# A nanobody against a helical site on a Streptomyces LexA family protein

This site on a LexA family protein from Streptomyces poses a problem of mixed chemistry. Its helices and loops present acidic side chains, glutamines and arginines around a small hydrophobic patch. A binder must cover that surface while compensating the polar groups for the water they lose.

Target sequence: MRQNSNKISTGVTANHRVEYLTSRQEEILRYIRLAITDQGDAPTVAEIAEQVGLRPSSVHYQLCELETKGAIVRAPGRARGIRLT

Starting nanobody (VHH): EVQLVESGGGVVQPGGSLRLSCAASGFISGFNNWYWYRQAAGIERELIASITFLGYTHYVDSVKGRFTISRDNSENTMYLQMNSLRAEDTGLYYCARGDLRLRGGRPVVDYWGQGTLVTVSS

Predicted starting complex, target first:
């Protein structure tokens, strides 16, 4: 299931890379996209935590992973600072 | 317009079970979370269970382990399976549907049902 963390082994020699999201990351990203398109603004960490059944610290970790993988960017210090790339 | 219609309420003995349903009809836009609220013989309506559009569930402690919320998106319907019912579960049960936002840590509810009565008495 969950996959991991072990991303170093991919994409080393090619001009194109496969960005790999875990199932949980795909769910969070889908929620972020829907919140932005349907409601006009990004969800807060608290809203994400409620939506996917995680503690806020786990959400912060997942958002860091999503940002590292290029799926989102974040404005520091803003509650609704998540933006899609 | 969206209408929410609850069903399945009734009179049951302590220890018994009931299954509530809530069906939504009409135009619905966007993704939403579903909620069950309960109002006992007092004034304060309380959130007792929720299920998010991704399927994650949350329960208040007083019903955890006894009640199970579920949803069927293809039928636009939510359910509440209530087992091991107690006298204190008596009340009017409302389904609710809201957007994905929180206000003050609480759900923003867009639509309410009219409620279905559950009476647990010996």

All structures and binding changes here come from computation, not experiment. Numbering runs sequentially along each chain and follows no antibody scheme. Mutations are always in the nanobody, and each variant is built on and compared with the template, the best design up to that point.

## CDR1 and CDR3 along the target helices

N33Y, in CDR1, is predicted to weaken binding. The asparagine only grazes target Q51, and with tyrosine the complex cannot be modelled reliably. There may be too little room for a ring here.

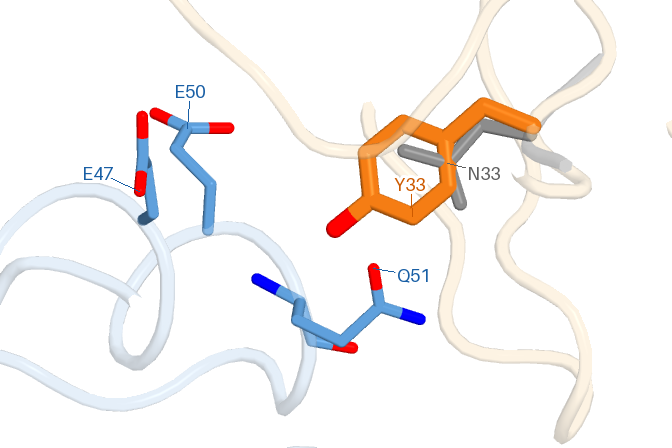
N33Y laid onto the template's pose near target E47, E50 and Q51, with the old side chain gray, the new one orange and target residues blue. Only one of the repeated predictions is pictured each time, with dashes for its possible hydrogen bonds; the text counts only contacts that most of the models share.

Combining N33Q with L100D and R101K in CDR3 also weakens predicted binding. In the template, L100 rests against target Y31 and R101 hydrogen-bonds to the side chain and backbone of target Q39. The variant has no dependable structure. Putting a carboxylate in place of leucine and losing the guanidinium are both plausible costs, but neither is isolated.

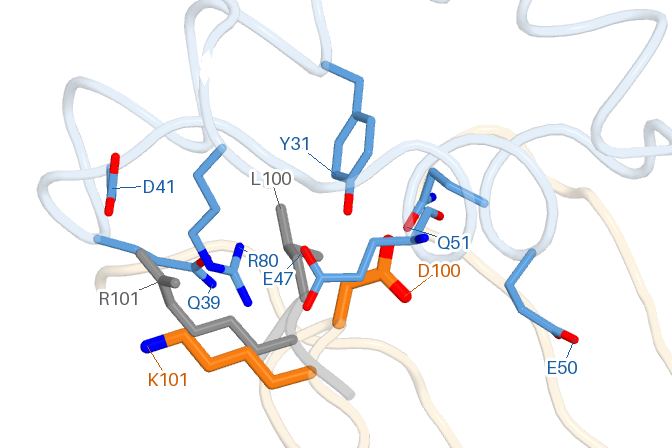
R101K and L100D laid onto the template's pose, with target Y31, Q39, D41, E47 and R80.

N33H alone is expected to weaken binding. The light contact with target Q51 gives way to an uncertain pose. Tyrosine, glutamine and histidine are all larger than asparagine, which suggests a size limit, and the template keeps N33.

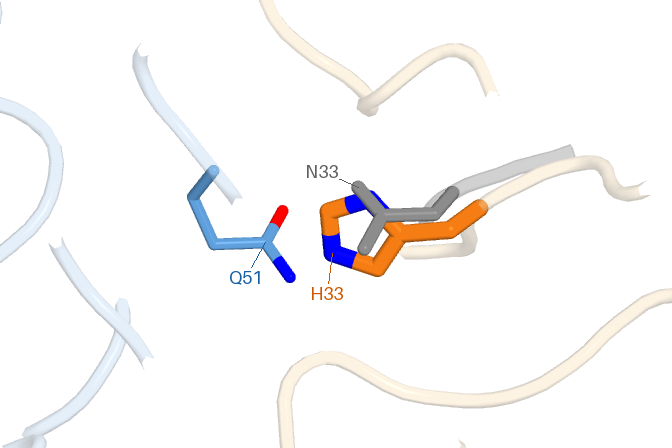
N33H beside target Q51.

G30R and F31I in CDR1, together with D99P in CDR3, are predicted to strengthen binding. Like the phenylalanine, I31 contacts target L34, and it also reaches target D38. P99 touches target Q39 more lightly than the aspartate does, and binder position 30 has no steady partner before or after. Binder R101 gains a salt bridge to target E47 and loses its bond to the target Q39 backbone. Removing a negative charge near an acidic surface may help, as may stiffening the loop, but the credit cannot be divided. All three mutations enter the template.

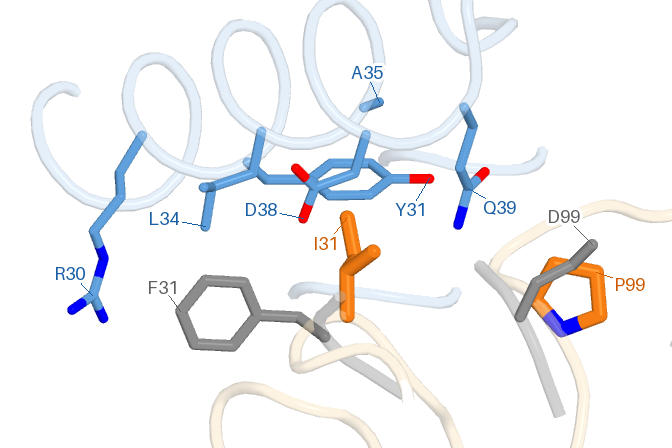
F31I and D99P with target Y31, L34, A35, D38 and Q39.

## CDR2 and CDR3 around target E47, E50 and Q51

The CDR2 mutations T52N, L54K and Y56K greatly weaken predicted binding. In the template, T52 hydrogen-bonds to target Q51, L54 lies against target E27 and Q51, and Y56 bonds to target E27 while covering target V52 and G53. No reliable pose emerges for the variant. Lysines might seem suited to an acidic neighborhood, but they probably replace this close packing poorly.

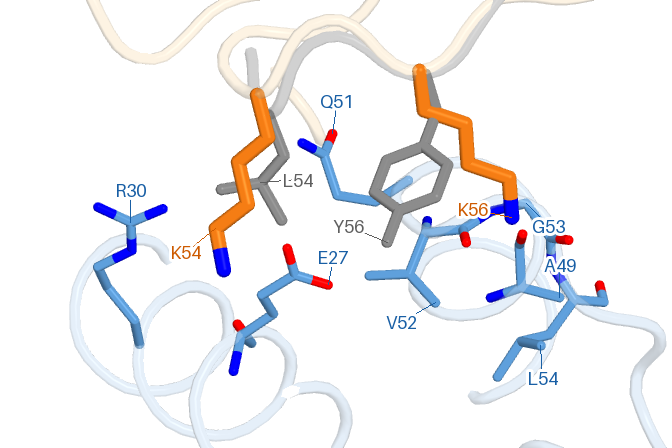
Y56K and L54K laid onto the template's pose near target E27, R30, Q51, V52 and G53.

H58K, also in CDR2, leaves predicted binding about the same and is not kept. The histidine brushes target E50 and G53, whereas lysine forms a salt bridge with that glutamate. The ion pair may only just repay the cost of shedding water and ordering a flexible side chain.

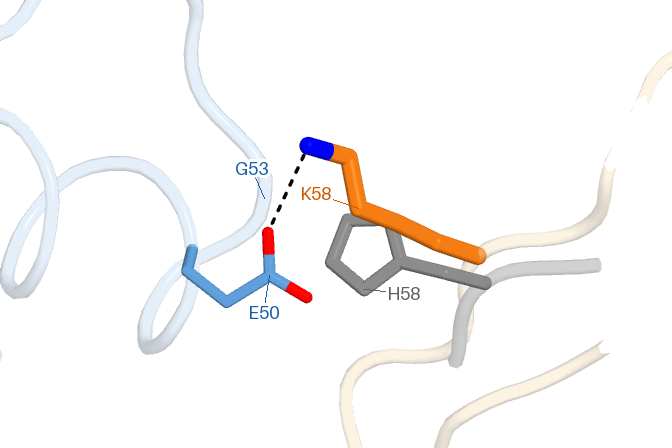
H58K with target E50 and G53.

R101D is predicted to weaken binding severely. The CDR3 arginine hydrogen-bonds to target Q39 and the target D41 backbone, and pairs with target E47, despite lying against the like-charged target R80. The aspartate variant cannot be placed with confidence. A short, negative side chain would probably miss these partners and repel the glutamate.

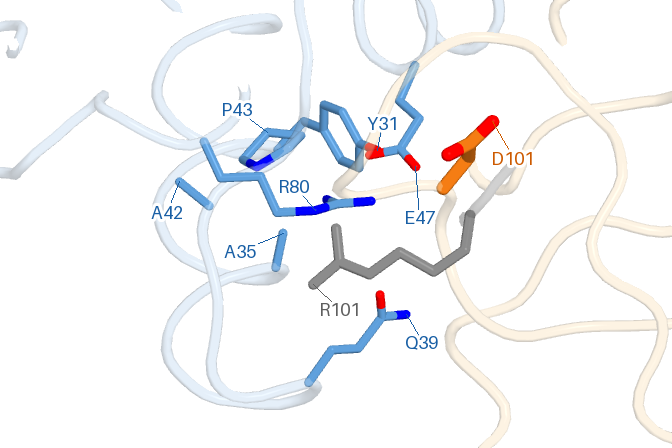
R101D laid onto the template's pose among target Q39, A42, P43, E47 and R80.

Weaker binding is also computed for S50M in CDR2 with P99A and R101Y. Binder S50 and P99 make only glancing contacts, with target E50 and Q39 respectively, and the variant's pose is unresolved. Tyrosine cannot reproduce the arginine's salt bridge, a likely cost, although the other mutations may contribute.

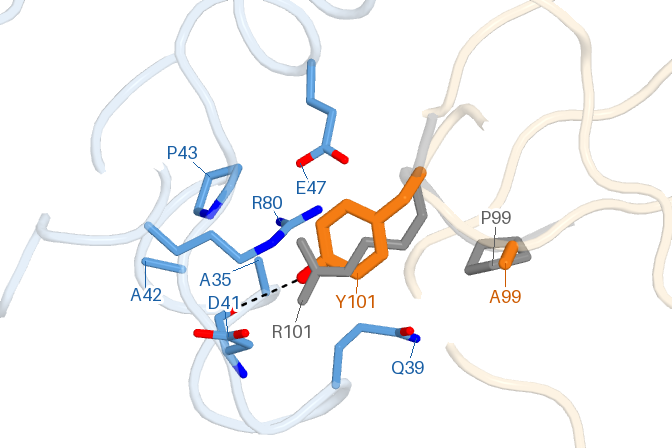
R101Y and P99A near target Q39, D41, E47 and R80.

T52R makes no clear difference to predicted binding, so threonine stays. Arginine trades the hydrogen bonds to target Q51 for a salt bridge with target E50 and a bond to its backbone. Binder L102 also comes to rest on that glutamate. The gains and losses appear to cancel.

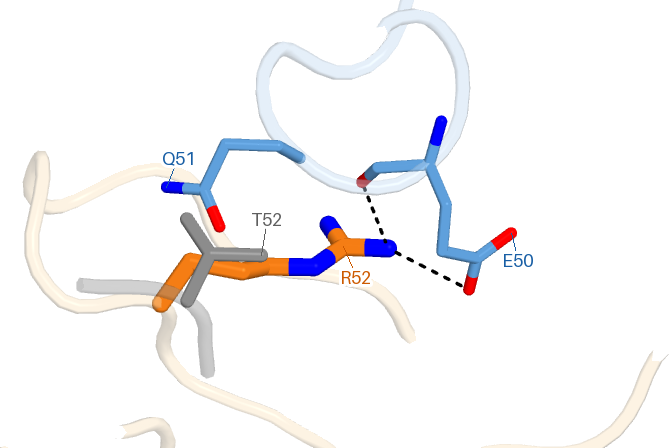
T52R with target E50 and Q51.

T52Q is predicted to strengthen binding greatly and joins the template. Glutamine keeps a hydrogen bond to the target Q51 side chain and lies against both target E50 and Q51. Around it, new hydrogen bonds link binder N33 and the F53 backbone to target Q51, and the binder I31 backbone to target Q39. Binder I31 leaves target L34, and Y56 leaves target E27. The longer neutral amide seems to let several loops settle together, which may matter more than its own contacts.

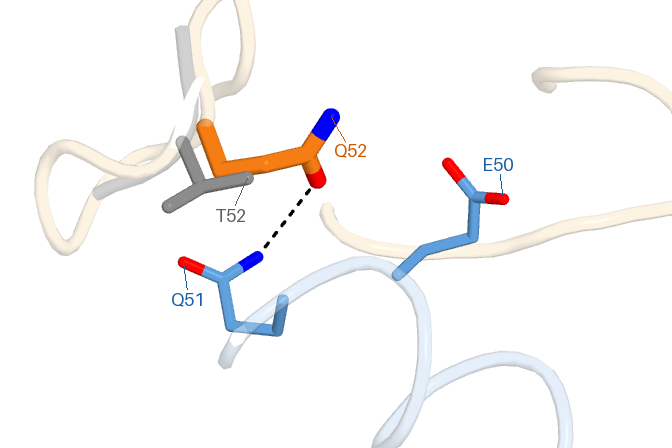
T52Q with target E50 and Q51.

Together, Q52R, Y56L and R101G sharply weaken modelled binding. They remove the amide bonded to target Q51, the ring over target V52 and G53, and the salt bridge to target E47. No trustworthy pose remains, and the loss cannot be assigned to any one mutation.

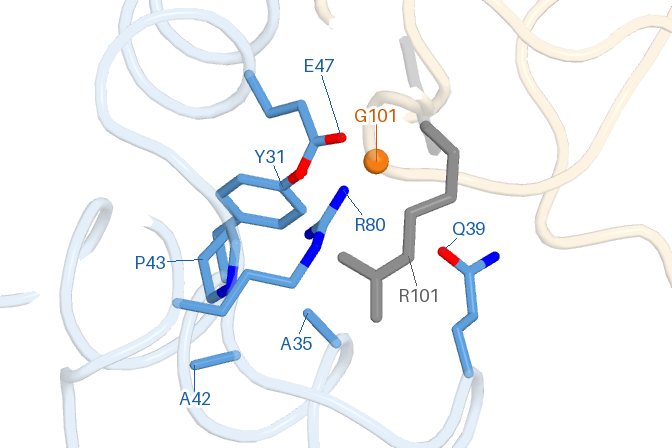
R101G laid onto the template's pose near target Q39, A42, P43, E47 and R80.

## The loops facing target Y31, L34 and their neighbors

I31G is predicted to weaken binding. Isoleucine lies against target D38, while glycine offers only backbone hydrogen bonds, to target D38 and Q39. Binder R101 also loses its bond to the target Q39 backbone. The added backbone bond apparently cannot make up for the missing side chain and a more flexible CDR1.

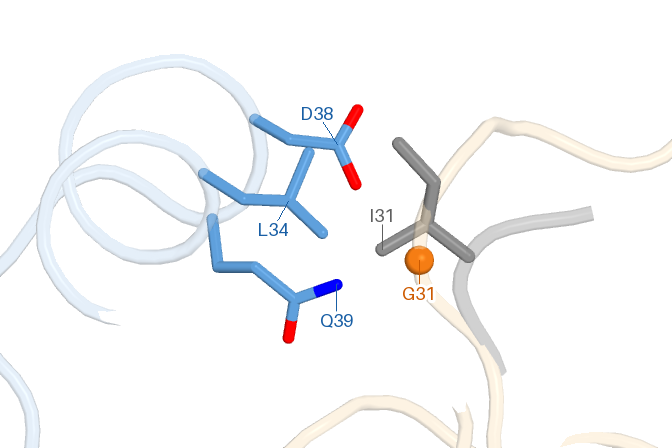
I31G near target L34, D38 and Q39.

With L54F, predicted binding is essentially unchanged, and leucine is retained. Both residues contact target Q51 and bond to it through their backbone, but the ring also reaches target E27, R30, Y31 and L34. The contacts do not explain why this wider footprint brings no benefit.

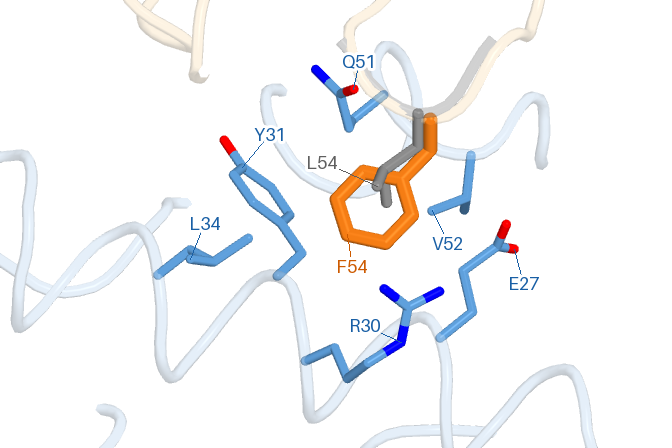
L54F among target E27, R30, Y31, L34 and Q51.

When L54F comes with L102P and R103S in CDR3, the prediction is much weaker binding, without a reliable pose. In the template, L102 covers target A46 and E47 and bonds to the glutamate through its backbone, while R103 has no steady partner. Since L54F alone is tolerated, suspicion falls on the CDR3 pair, especially proline, which has no backbone NH to donate.

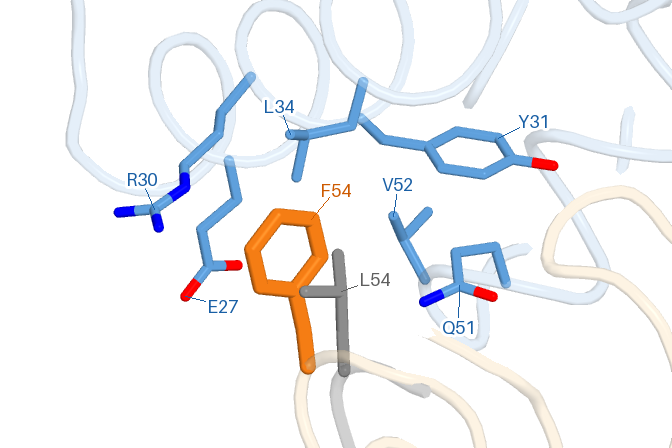
L54F in the combined variant, with target E27, R30, Y31, L34 and Q51.

F53Q, in CDR2, is expected to weaken binding substantially. Phenylalanine sits against target L34, whereas glutamine only skims target L34 and Q51. Binder N33 and Q52 lose their hydrogen bonds to target Q51, and I31 loses its bond to target Q39. New packing by binder Y56 and L102 does not compensate. The ring is probably a hydrophobic anchor that keeps the polar contacts aligned.

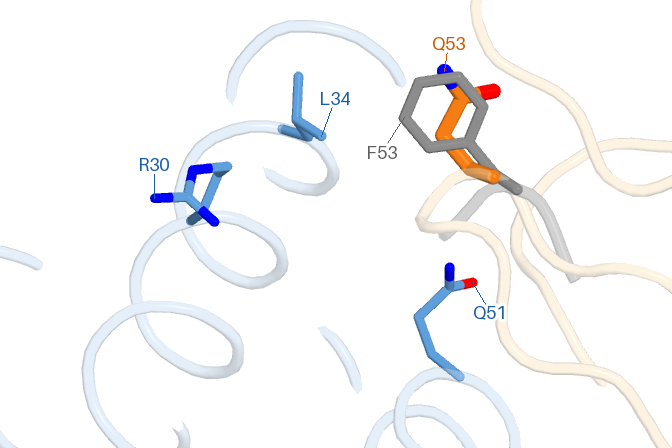
F53Q with target R30, L34 and Q51.

A large drop in predicted binding follows F53E, L54Y and L100Y. E53 gives up target L34 for a salt bridge with target R30, and Y54 shifts from target Q51 to target E27 and R30. Y100 packs against target E47 and E50 instead of Y31 and Q39. In CDR1, binder R30 pairs with target D38 and I31 moves onto target Y31 and L34, while in CDR2, Q52 loses its bond to target Q51. The new ion pairs seem a poor exchange for the original CDR2 fit.

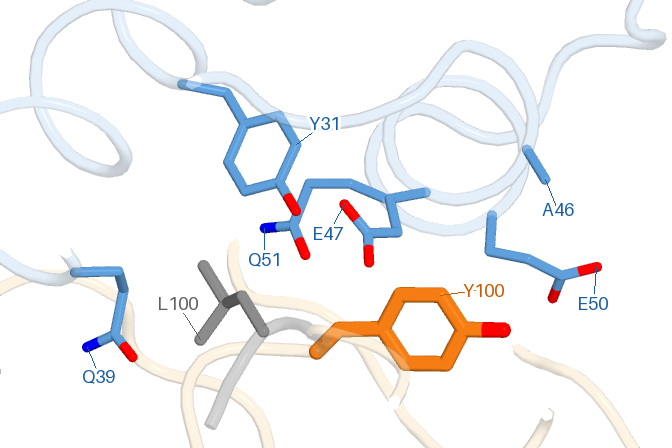
L100Y among target Y31, Q39, E47, E50 and Q51.

L54Y on its own is predicted to weaken binding greatly. Leucine's packing and backbone bond with target Q51 give way to an undetermined pose. Because phenylalanine is tolerated, the hydroxyl is the likely problem, perhaps through crowding or burial without a suitable partner.

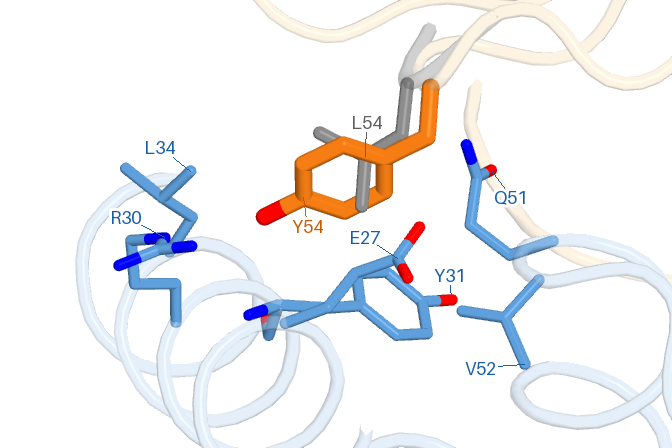
L54Y near target E27, R30, Y31, L34 and Q51.

Q52K markedly weakens computed binding. Lysine still lies against target E50 and Q51 and adds a salt bridge to the former, but loses the hydrogen bond to the latter. Backbone bonds from binder F53 and L54 to target Q51, and from I31 to target Q39, also disappear. As with arginine here, pairing with the glutamate appears to be worth less than the network that glutamine supports.

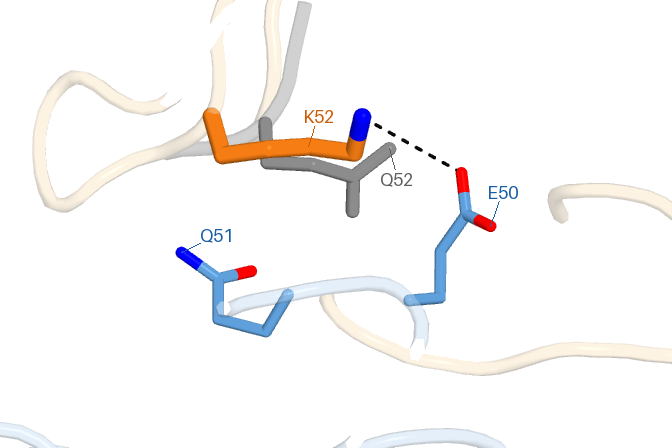
Q52K with target E50 and Q51.

L100A, in CDR3, is predicted to strengthen binding and is carried forward. Alanine keeps the packing and backbone bond with target Y31 but releases target Q39. Binder R30 now rests on target L34 and forms a salt bridge with target D38. Binder I31 moves from target D38 and Q39 onto L34, and Q52 loses contact with target E50. The smaller side chain may let CDR1 seat better against the helix.

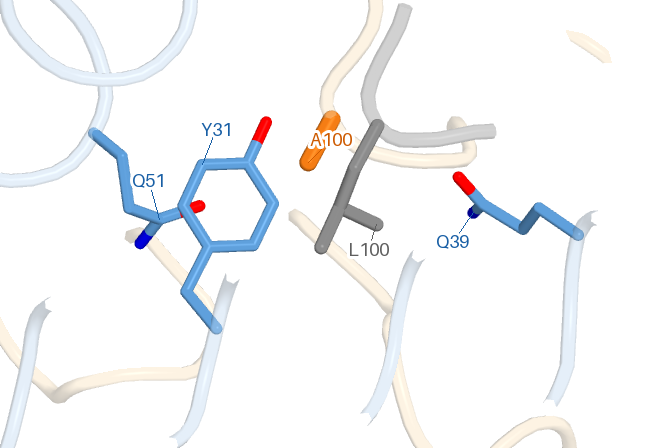
L100A with target Y31, Q39 and Q51.

## The interface as a whole

The best design carries G30R, F31I, T52Q, D99P and L100A. It is predicted to bind far more strongly than the starting nanobody, and its interface is modelled with confidence.

Its sequence: EVQLVESGGGVVQPGGSLRLSCAASGFISRINNWYWYRQAAGIERELIASIQFLGYTHYVDSVKGRFTISRDNSENTMYLQMNSLRAEDTGLYYCARGPARLRGGRPVVDYWGQGTLVTVSS

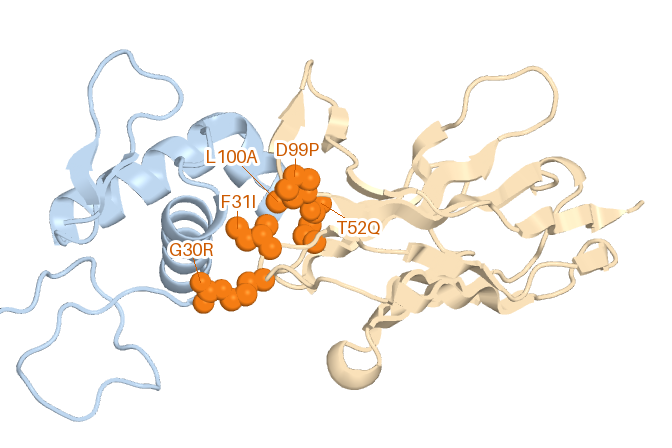
The whole final complex, with the target pale blue, the binder pale orange and side chains that differ from the start as orange spheres.

The predictions favor hydrophobic cover for target Y31 and L34, supplied by phenylalanine at binder position 53, isoleucine at 31 and a small alanine at 100. Binder R30 borders this patch and pairs with target D38, and P99 bonds through its backbone to target Q39, though neither is tested alone.

Around target Q51, the preference is for neutral glutamine at binder position 52, leucine or phenylalanine at 54, and compact asparagine at 33. The glutamine only packs against target Q51 in the final model, so its value may lie partly in shape. Binder Y56 extends this edge with hydrogen bonds to target R24 and E27. In CDR3, the models favor arginine at 101, linking target E47 with Q39 and the adjacent loop backbone, alongside L102, whose backbone bonds to the same glutamate.

The predictions argue against larger residues at binder position 33, glycine at 31, polar replacements at 53, tyrosine at 54, loss of R101 and, less certainly, proline at 102. Positive charges facing target E50 bring no predicted gain, and are costly where they displace binder Q52.